# Mutating a minibinder against an LprI-like domain

The target was a lysozyme inhibitor LprI-like N-terminal domain-containing protein from Atopomonas, possibly represented by just one domain.

Target sequence: MRYLFPVLSLVVSTSVHAGALNDCYDRVDTRPAVSQCLSQRLDTAQQEHTALASAALNEARSLDGVTDGRHRAVQRFQQAESAFNQYRQDFCSYTQALLASGNGAEQAALACLIDLTEAHTQRLRNR

The site comprised a helical stretch, the loop following it and the chain's C-terminal end. The binder had 65 residues.

Starting binder: FREEFKEVIEKAIDLGNQKATIRLLRILQAYRASGGHSDEAAQKVLDEMQQAFNEAVAEEAEANQ

In silico complex, binder last:
Amino acid sequence: MRYLFPVLSLVVSTSVHAGALNDCYDRVDTRPAVSQCLSQRLDTAQQEHTALASAALNEARSLDGVTDGRHRAVQRFQQAESAFNQYRQDFCSYTQALLASGNGAEQAALACLIDLTEAHTQRLRNR
Amino acid sequence: FREEFKEVIEKAIDLGNQKATIRLLRILQAYRASGGHSDEAAQKVLDEMQQAFNEAVAEEAEANQ
Repeated sequence: MRYLFPVLSLVVSTSVHAGALNDCYDRVDTRPAVSQCLSQRLDTAQQEHTALASAALNEARSLDGVTDGRHRAVQRFQQAESAFNQYRQDFCSYTQALLASGNGAEQAALACLIDLTEAHTQRLRNR
Repeated sequence: FREEFKEVIEKAIDLGNQKATIRLLRILQAYRASGGHSDEAAQKVLDEMQQAFNEAVAEEAEANQ
């Protein structure tokens, strides 16, 4: 028999960026509940970012201690974190403006903050 | 022992090997947190640093093939 199709062997790994907005709408049934889901997830994302940034800062302090500050690792890390915070705030404000005054604009801004924070934390985690 | 720790970490920095550098800094942090800094403990940490350095350098050489 010449019909051996392992056609199922190719798993298409699509990088589906589910986004916090879609995730919250999949979990709860009302608009107020979605807003609460987003607020809780933003708080969690910020806590995770703080933990990873603290670990990276401690490593930067150790590097500066070993090298007598020659490479300015702490300063460079703090500047990178400041730039990320500024970028996130400005880009999500822009995203909110694109949706004008709709109630969905505020939820989109929250989701934007979550999505950028989680992606940045993942990059810190993988350093 | 402190000078020897510095030398291994500086080698990793000079090579531009980020993975080695971070691994060595984490070993140093664990040593400093441990509280017991006998000469025997310091020698063990130096051996661990050297091993982690060699492994990270080997990994980068394989990745660049």

All structures and changes in binding described here were computed, and none was measured. Each variant was made from, and compared with, the best design so far, called the template.

## Arginine 26 to methionine

The starting binder had no reliable pose, so Arg26, in its second helix, had no assignable contacts. Methionine there was predicted to reduce affinity. The pose stayed uncertain, leaving the cost of removing the charge unexplained.

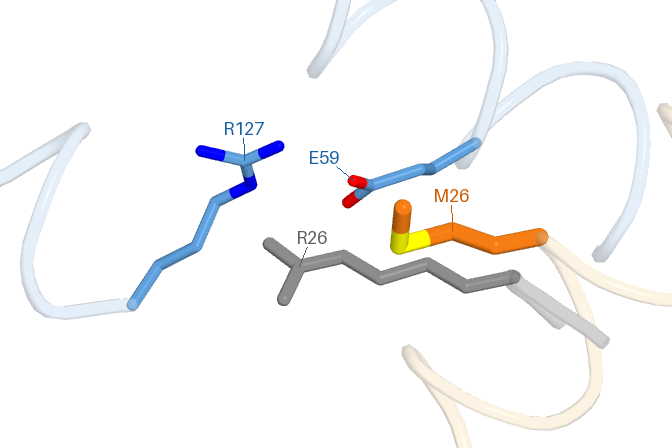
Arginine 26 to methionine, with the old side chain gray, the new one orange, and target Glu59 and Arg127 blue. Only one of the repeated predictions is pictured each time, with dashes for its possible hydrogen bonds; the description keeps to bonds found in a majority of the models.

## Isoleucine 9 to valine

Ile9, in the binder's first helix, also had no known partners. With valine, one carbon smaller, the modelled interaction was essentially unaffected. No dependable pose emerged, and the template stayed.

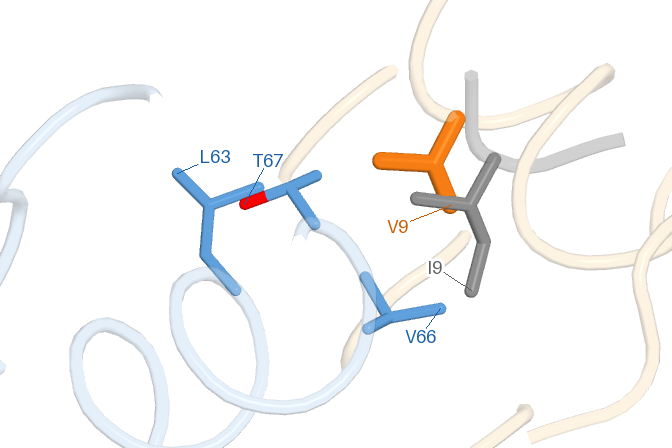
Isoleucine 9 to valine, with target Leu63, Val66 and Thr67.

## Lysine 6 to arginine

This mutation kept the positive charge at a first-helix position whose contacts were unknown. It produced no net change in predicted binding. Docking remained unresolved, and Lys6 was retained.

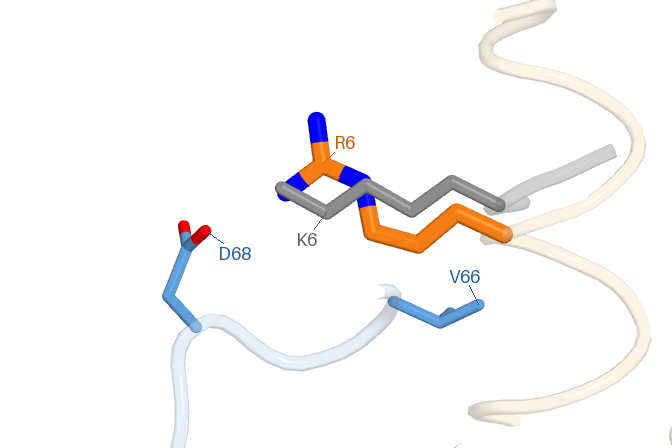
Lysine 6 to arginine, with target Val66 and Asp68.

## Lysine 6 to isoleucine and arginine 26 to glutamine

This pair removed a positive charge from each of the first two helices, neither with established contacts. Predicted affinity fell below the template's. With no trustworthy pose, neither mutation could be singled out.

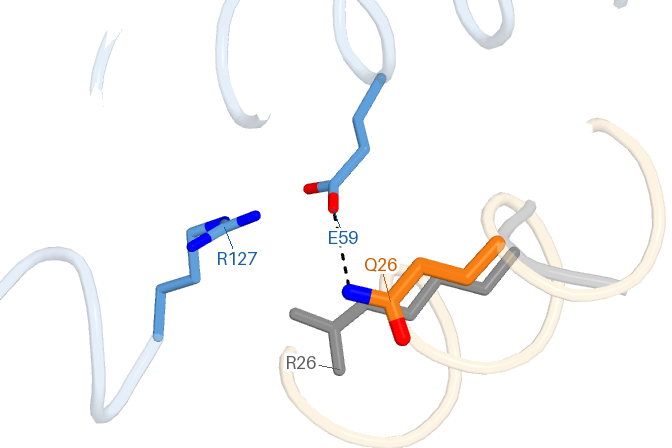
Arginine 26 to glutamine, with target Glu59 and Arg127.

## Lysine 6 to phenylalanine and isoleucine 13 to glutamate

An aromatic ring and an acid replaced two first-helix residues of unknown role. The pair was computed to weaken binding. The complex was again too uncertain to show why.

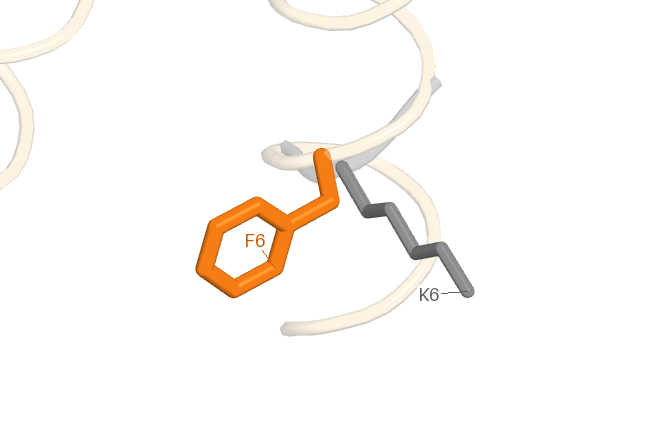
Lysine 6 to phenylalanine, with the old binder laid onto the new pose and no target residue close enough to draw.

## Glutamate 10 to arginine and leucine 25 to threonine

These mutations reversed a first-helix charge and shortened a second-helix hydrophobic residue, both without known partners. Interaction with the target was disfavoured in the prediction. No credible pose appeared, and either change could have been responsible.

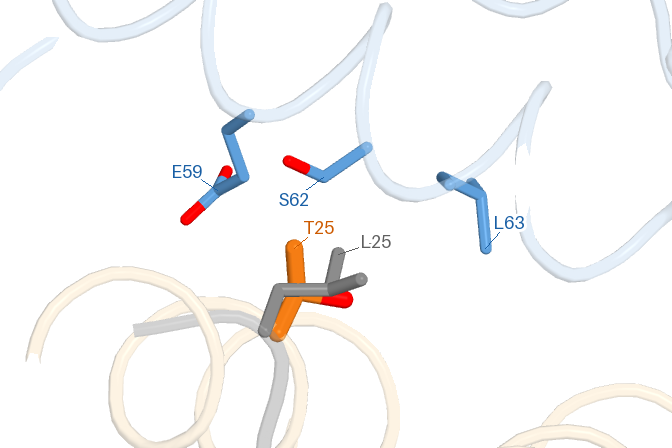
Leucine 25 to threonine, with target Glu59, Ser62 and Leu63.

## Glutamate 10 to glutamine and leucine 28 to isoleucine

Glu10 lost its charge and second-helix Leu28 became beta-branched, with the contacts of both still undefined. Together they produced a loss in predicted binding, again without a pose to explain it. The starting design remained the template.

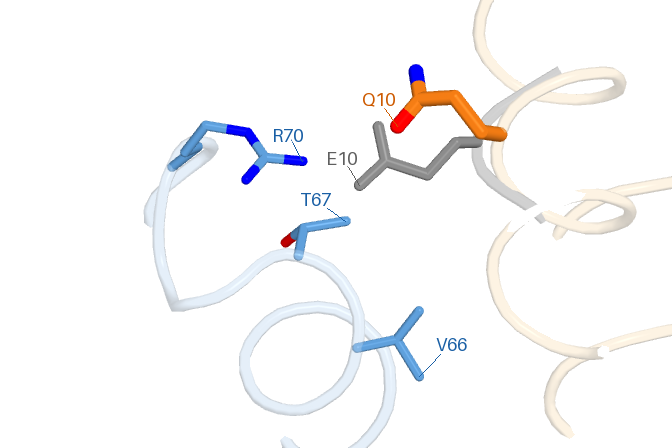
Glutamate 10 to glutamine, with target Val66, Thr67 and Arg70.

## Glutamine 29 to methionine

Gln29, a polar residue in the second helix, had no assignable partners. With methionine, predicted affinity stood above the template's. A defined pose appeared, with Met29 lying against target Asn58, Glu59 and Ser62. Its flexible, nonpolar side chain probably settled onto that helical surface more readily than an amide that needed hydrogen-bond partners. This variant became the template.

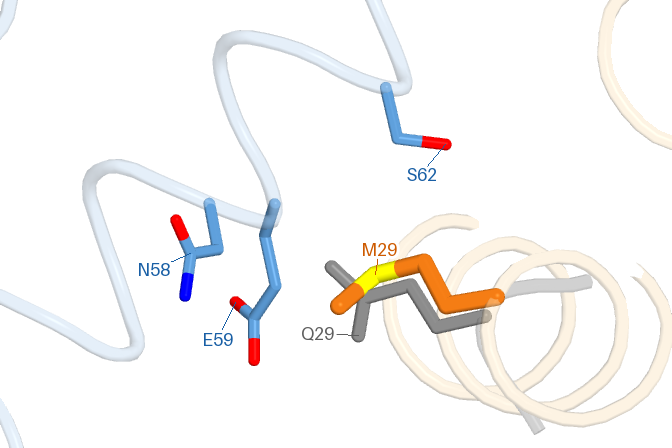
Glutamine 29 to methionine, with target Asn58, Glu59 and Ser62.

## Lysine 6 to arginine, alongside Met29

Lys6 now rested on target Val66, close to the like charge of target Arg70. Arginine was predicted to enhance affinity and was carried forward. Arg6 touched both Val66 and Thr67. Binder Arg2 gained packing on Val66, a hydrogen bond to the Gly65 backbone and a salt bridge to Asp68, while binder Ile9 left Val66.

The first helix seemed to have found a better seat. Since the same mutation had been neutral earlier, its benefit probably depended on the pose that came with Met29.

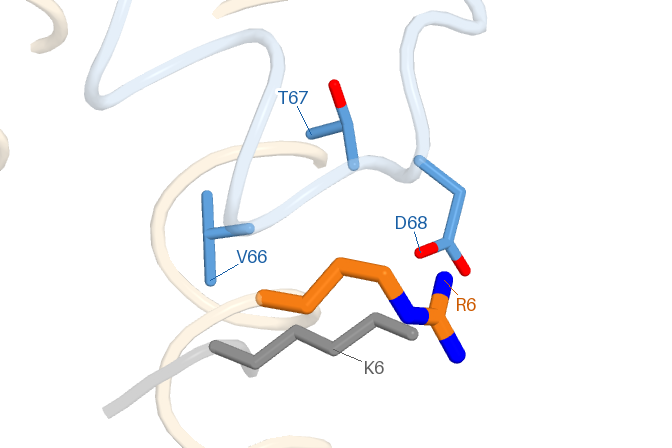
Lysine 6 to arginine, with target Val66, Thr67 and Asp68.

## Phenylalanine 5 to histidine and leucine 28 to methionine

Phe5, in the first helix, only grazed target Val66, while Leu28 packed against it. The modelled interaction was strongly disfavoured in this variant. His5 made no lasting contact, and Met28 still reached Val66. Binder Ile9 returned to Val66, but Arg2 lost its hold on Gly65, Val66 and Asp68. Altered hydrophobic packing may have shifted the first helix, though the two effects could not be separated.

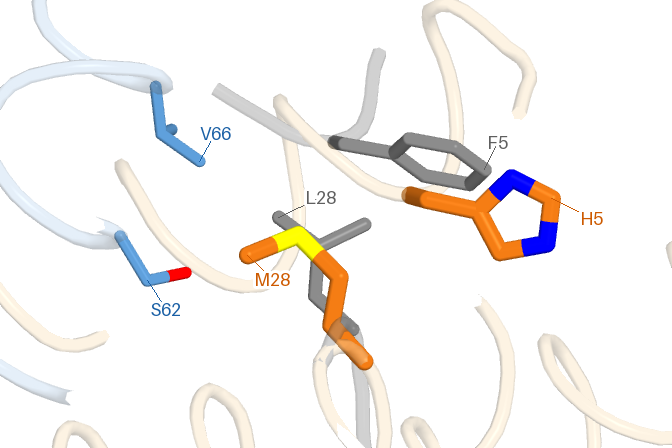
Leucine 28 to methionine and phenylalanine 5 to histidine, with target Ser62 and Val66.

## Arginine 32 to glutamate and glycine 36 to aspartate

Neither Arg32, in the second helix, nor Gly36, in the following loop, had a persistent target contact. The pair produced a gain in predicted binding and joined the template. Glu32 merely brushed target Ser62 and Asp36 stayed clear, so contacts explained little. The more negative overall charge may have helped.

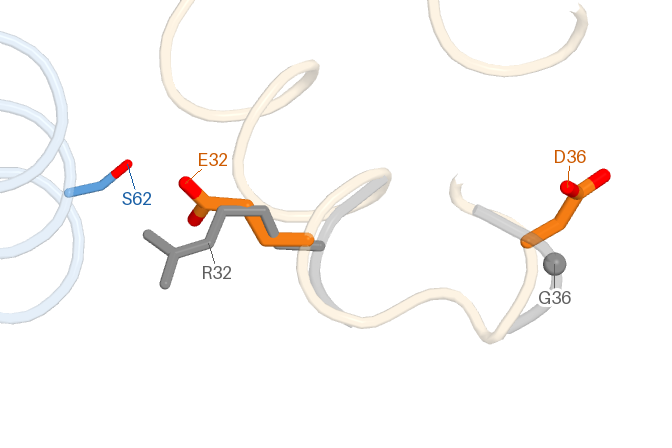
Arginine 32 to glutamate and glycine 36 to aspartate, with target Ser62.

## Alanine 20 to leucine

Ala20, in the second helix, did not engage the target. Leucine raised predicted affinity above the template's and was kept. It made no steady contact either, so any benefit was presumably indirect, perhaps through the binder's own packing.

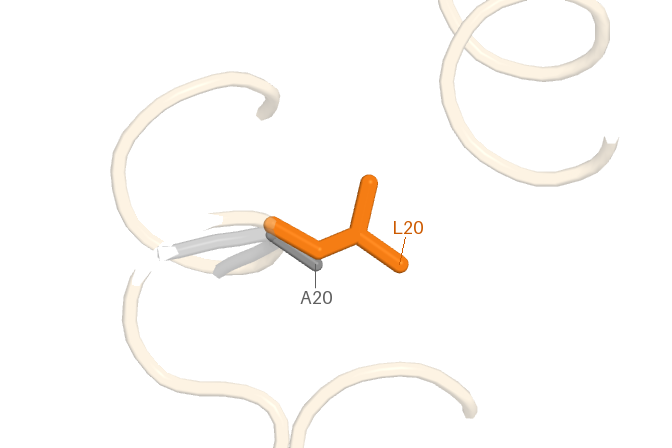
Alanine 20 to leucine, with no target residue close enough to draw.

## Arginine 2 to lysine and threonine 21 to valine

Arg2 held target Gly65, Val66 and Asp68 from the start of the first helix, while second-helix Thr21 had no regular partner. The pair was computed to enhance affinity, and both mutations entered the template. Lys2 preserved all three interactions, suggesting that either long, positive side chain suited the position. Val21 stayed off the target, and binder Ile13 lost contact with target Leu63. The contacts did not account for the gain.

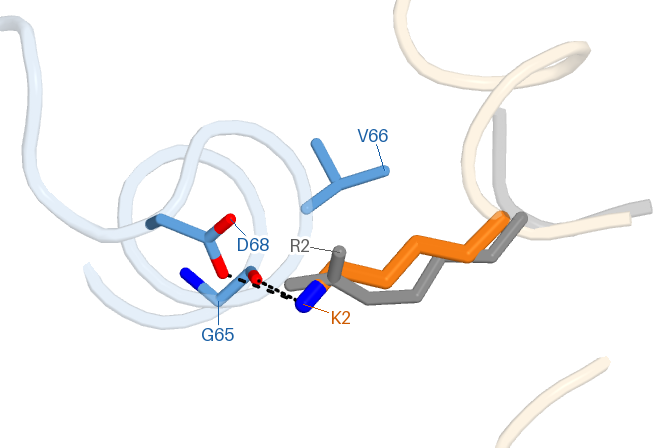
Arginine 2 to lysine, with target Gly65, Val66 and Asp68.

## Lysine 2 to threonine and isoleucine 22 to aspartate

Lys2 linked the binder to target Gly65, Val66 and Asp68, and second-helix Ile22 lay against target Arg127. Under this variant, predicted binding was far weaker, and the pose became unreliable. Threonine lacked the reach and charge for a salt bridge, and aspartate offered little nonpolar surface. Either loss could have mattered.

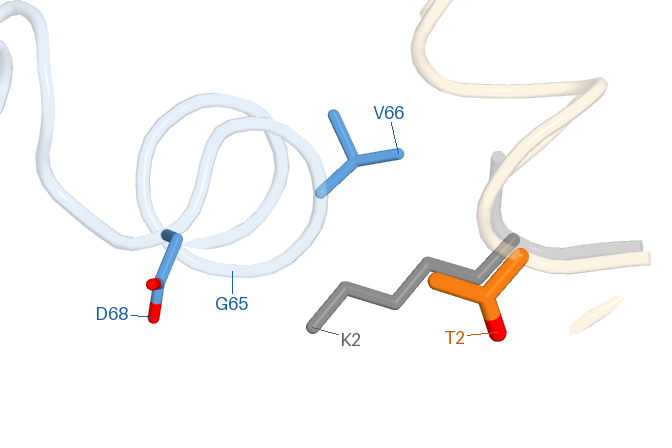
Lysine 2 to threonine, with target Gly65, Val66 and Asp68.

## Glutamate 10 to arginine

Glu10 formed a salt bridge with target Arg70 and both hydrogen-bonded to and packed against His71. Arginine produced a large loss in predicted binding. Arg10 found no stable partner, and binder Lys2 lost all its contacts, although Arg6 reached the Gly65 backbone and Ile9 touched Val66. Repulsion from Arg70 probably displaced the helix. Both earlier variants lacking this acid had also fared worse, though each carried a second mutation.

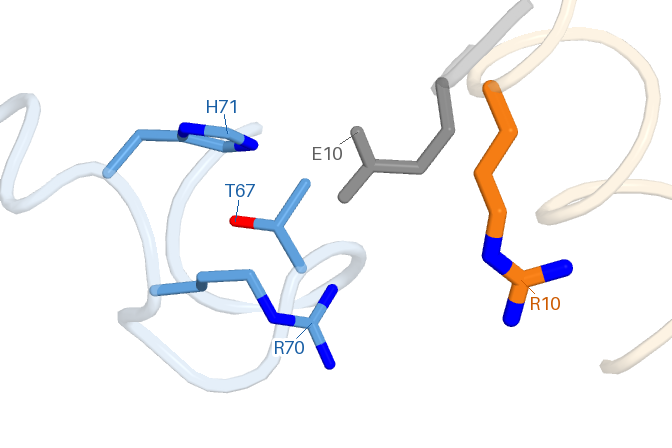
Glutamate 10 to arginine, with target Thr67, Arg70 and His71.

## Leucine 25 to arginine

Leu25 nestled against target Glu59, Ser62 and Leu63. With arginine, predicted affinity stood far below the template's, and no dependable pose remained. Despite the nearby Glu59, this spot probably needed a nonpolar side chain against Leu63, a reading consistent with the earlier threonine variant.

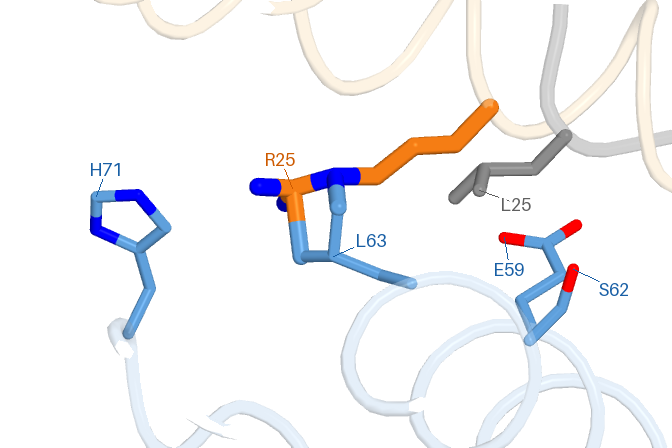
Leucine 25 to arginine, with target Glu59, Ser62, Leu63 and His71.

## The resulting design

The best design carried Lys2, Arg6, Leu20, Val21, Met29, Glu32 and Asp36. It had a confidently modelled interface and was predicted to bind far better than the start.

Final binder: FKEEFREVIEKAIDLGNQKLVIRLLRILMAYEASGDHSDEAAQKVLDEMQQAFNEAVAEEAEANQ

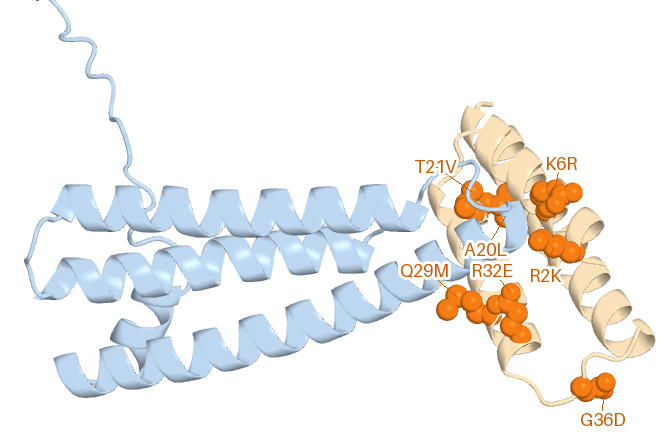
The final complex, with the target pale blue, the binder pale orange and side chains that differ from the start as orange spheres.

## What this target wants from a binder

Along the target's helix, the predictions favoured nonpolar side chains: binder Met29 on Asn58, Glu59 and Ser62, Leu25 on Glu59, Ser62 and Leu63, and Leu28 on Val66.

Around the target's loop, they favoured complementary charge. Binder Lys2 and Arg6 both packed on Val66 and paired with Asp68, while Glu10 engaged Arg70 and His71, with Ile13 also against His71. At the target's C-terminus, binder Lys19 hydrogen-bonded to the backbones of Asn126 and Arg127, and Ile22 packed on Arg127. Binder Arg26 paired with Glu59 despite sitting near Arg127, and both variants without it fared worse.

The predictions argued most clearly against arginine at binder position 10 or 25. Shortening residue 2 while making residue 22 acidic, or replacing Phe5 and Leu28 together, was also very costly, though those mutations were never tested singly.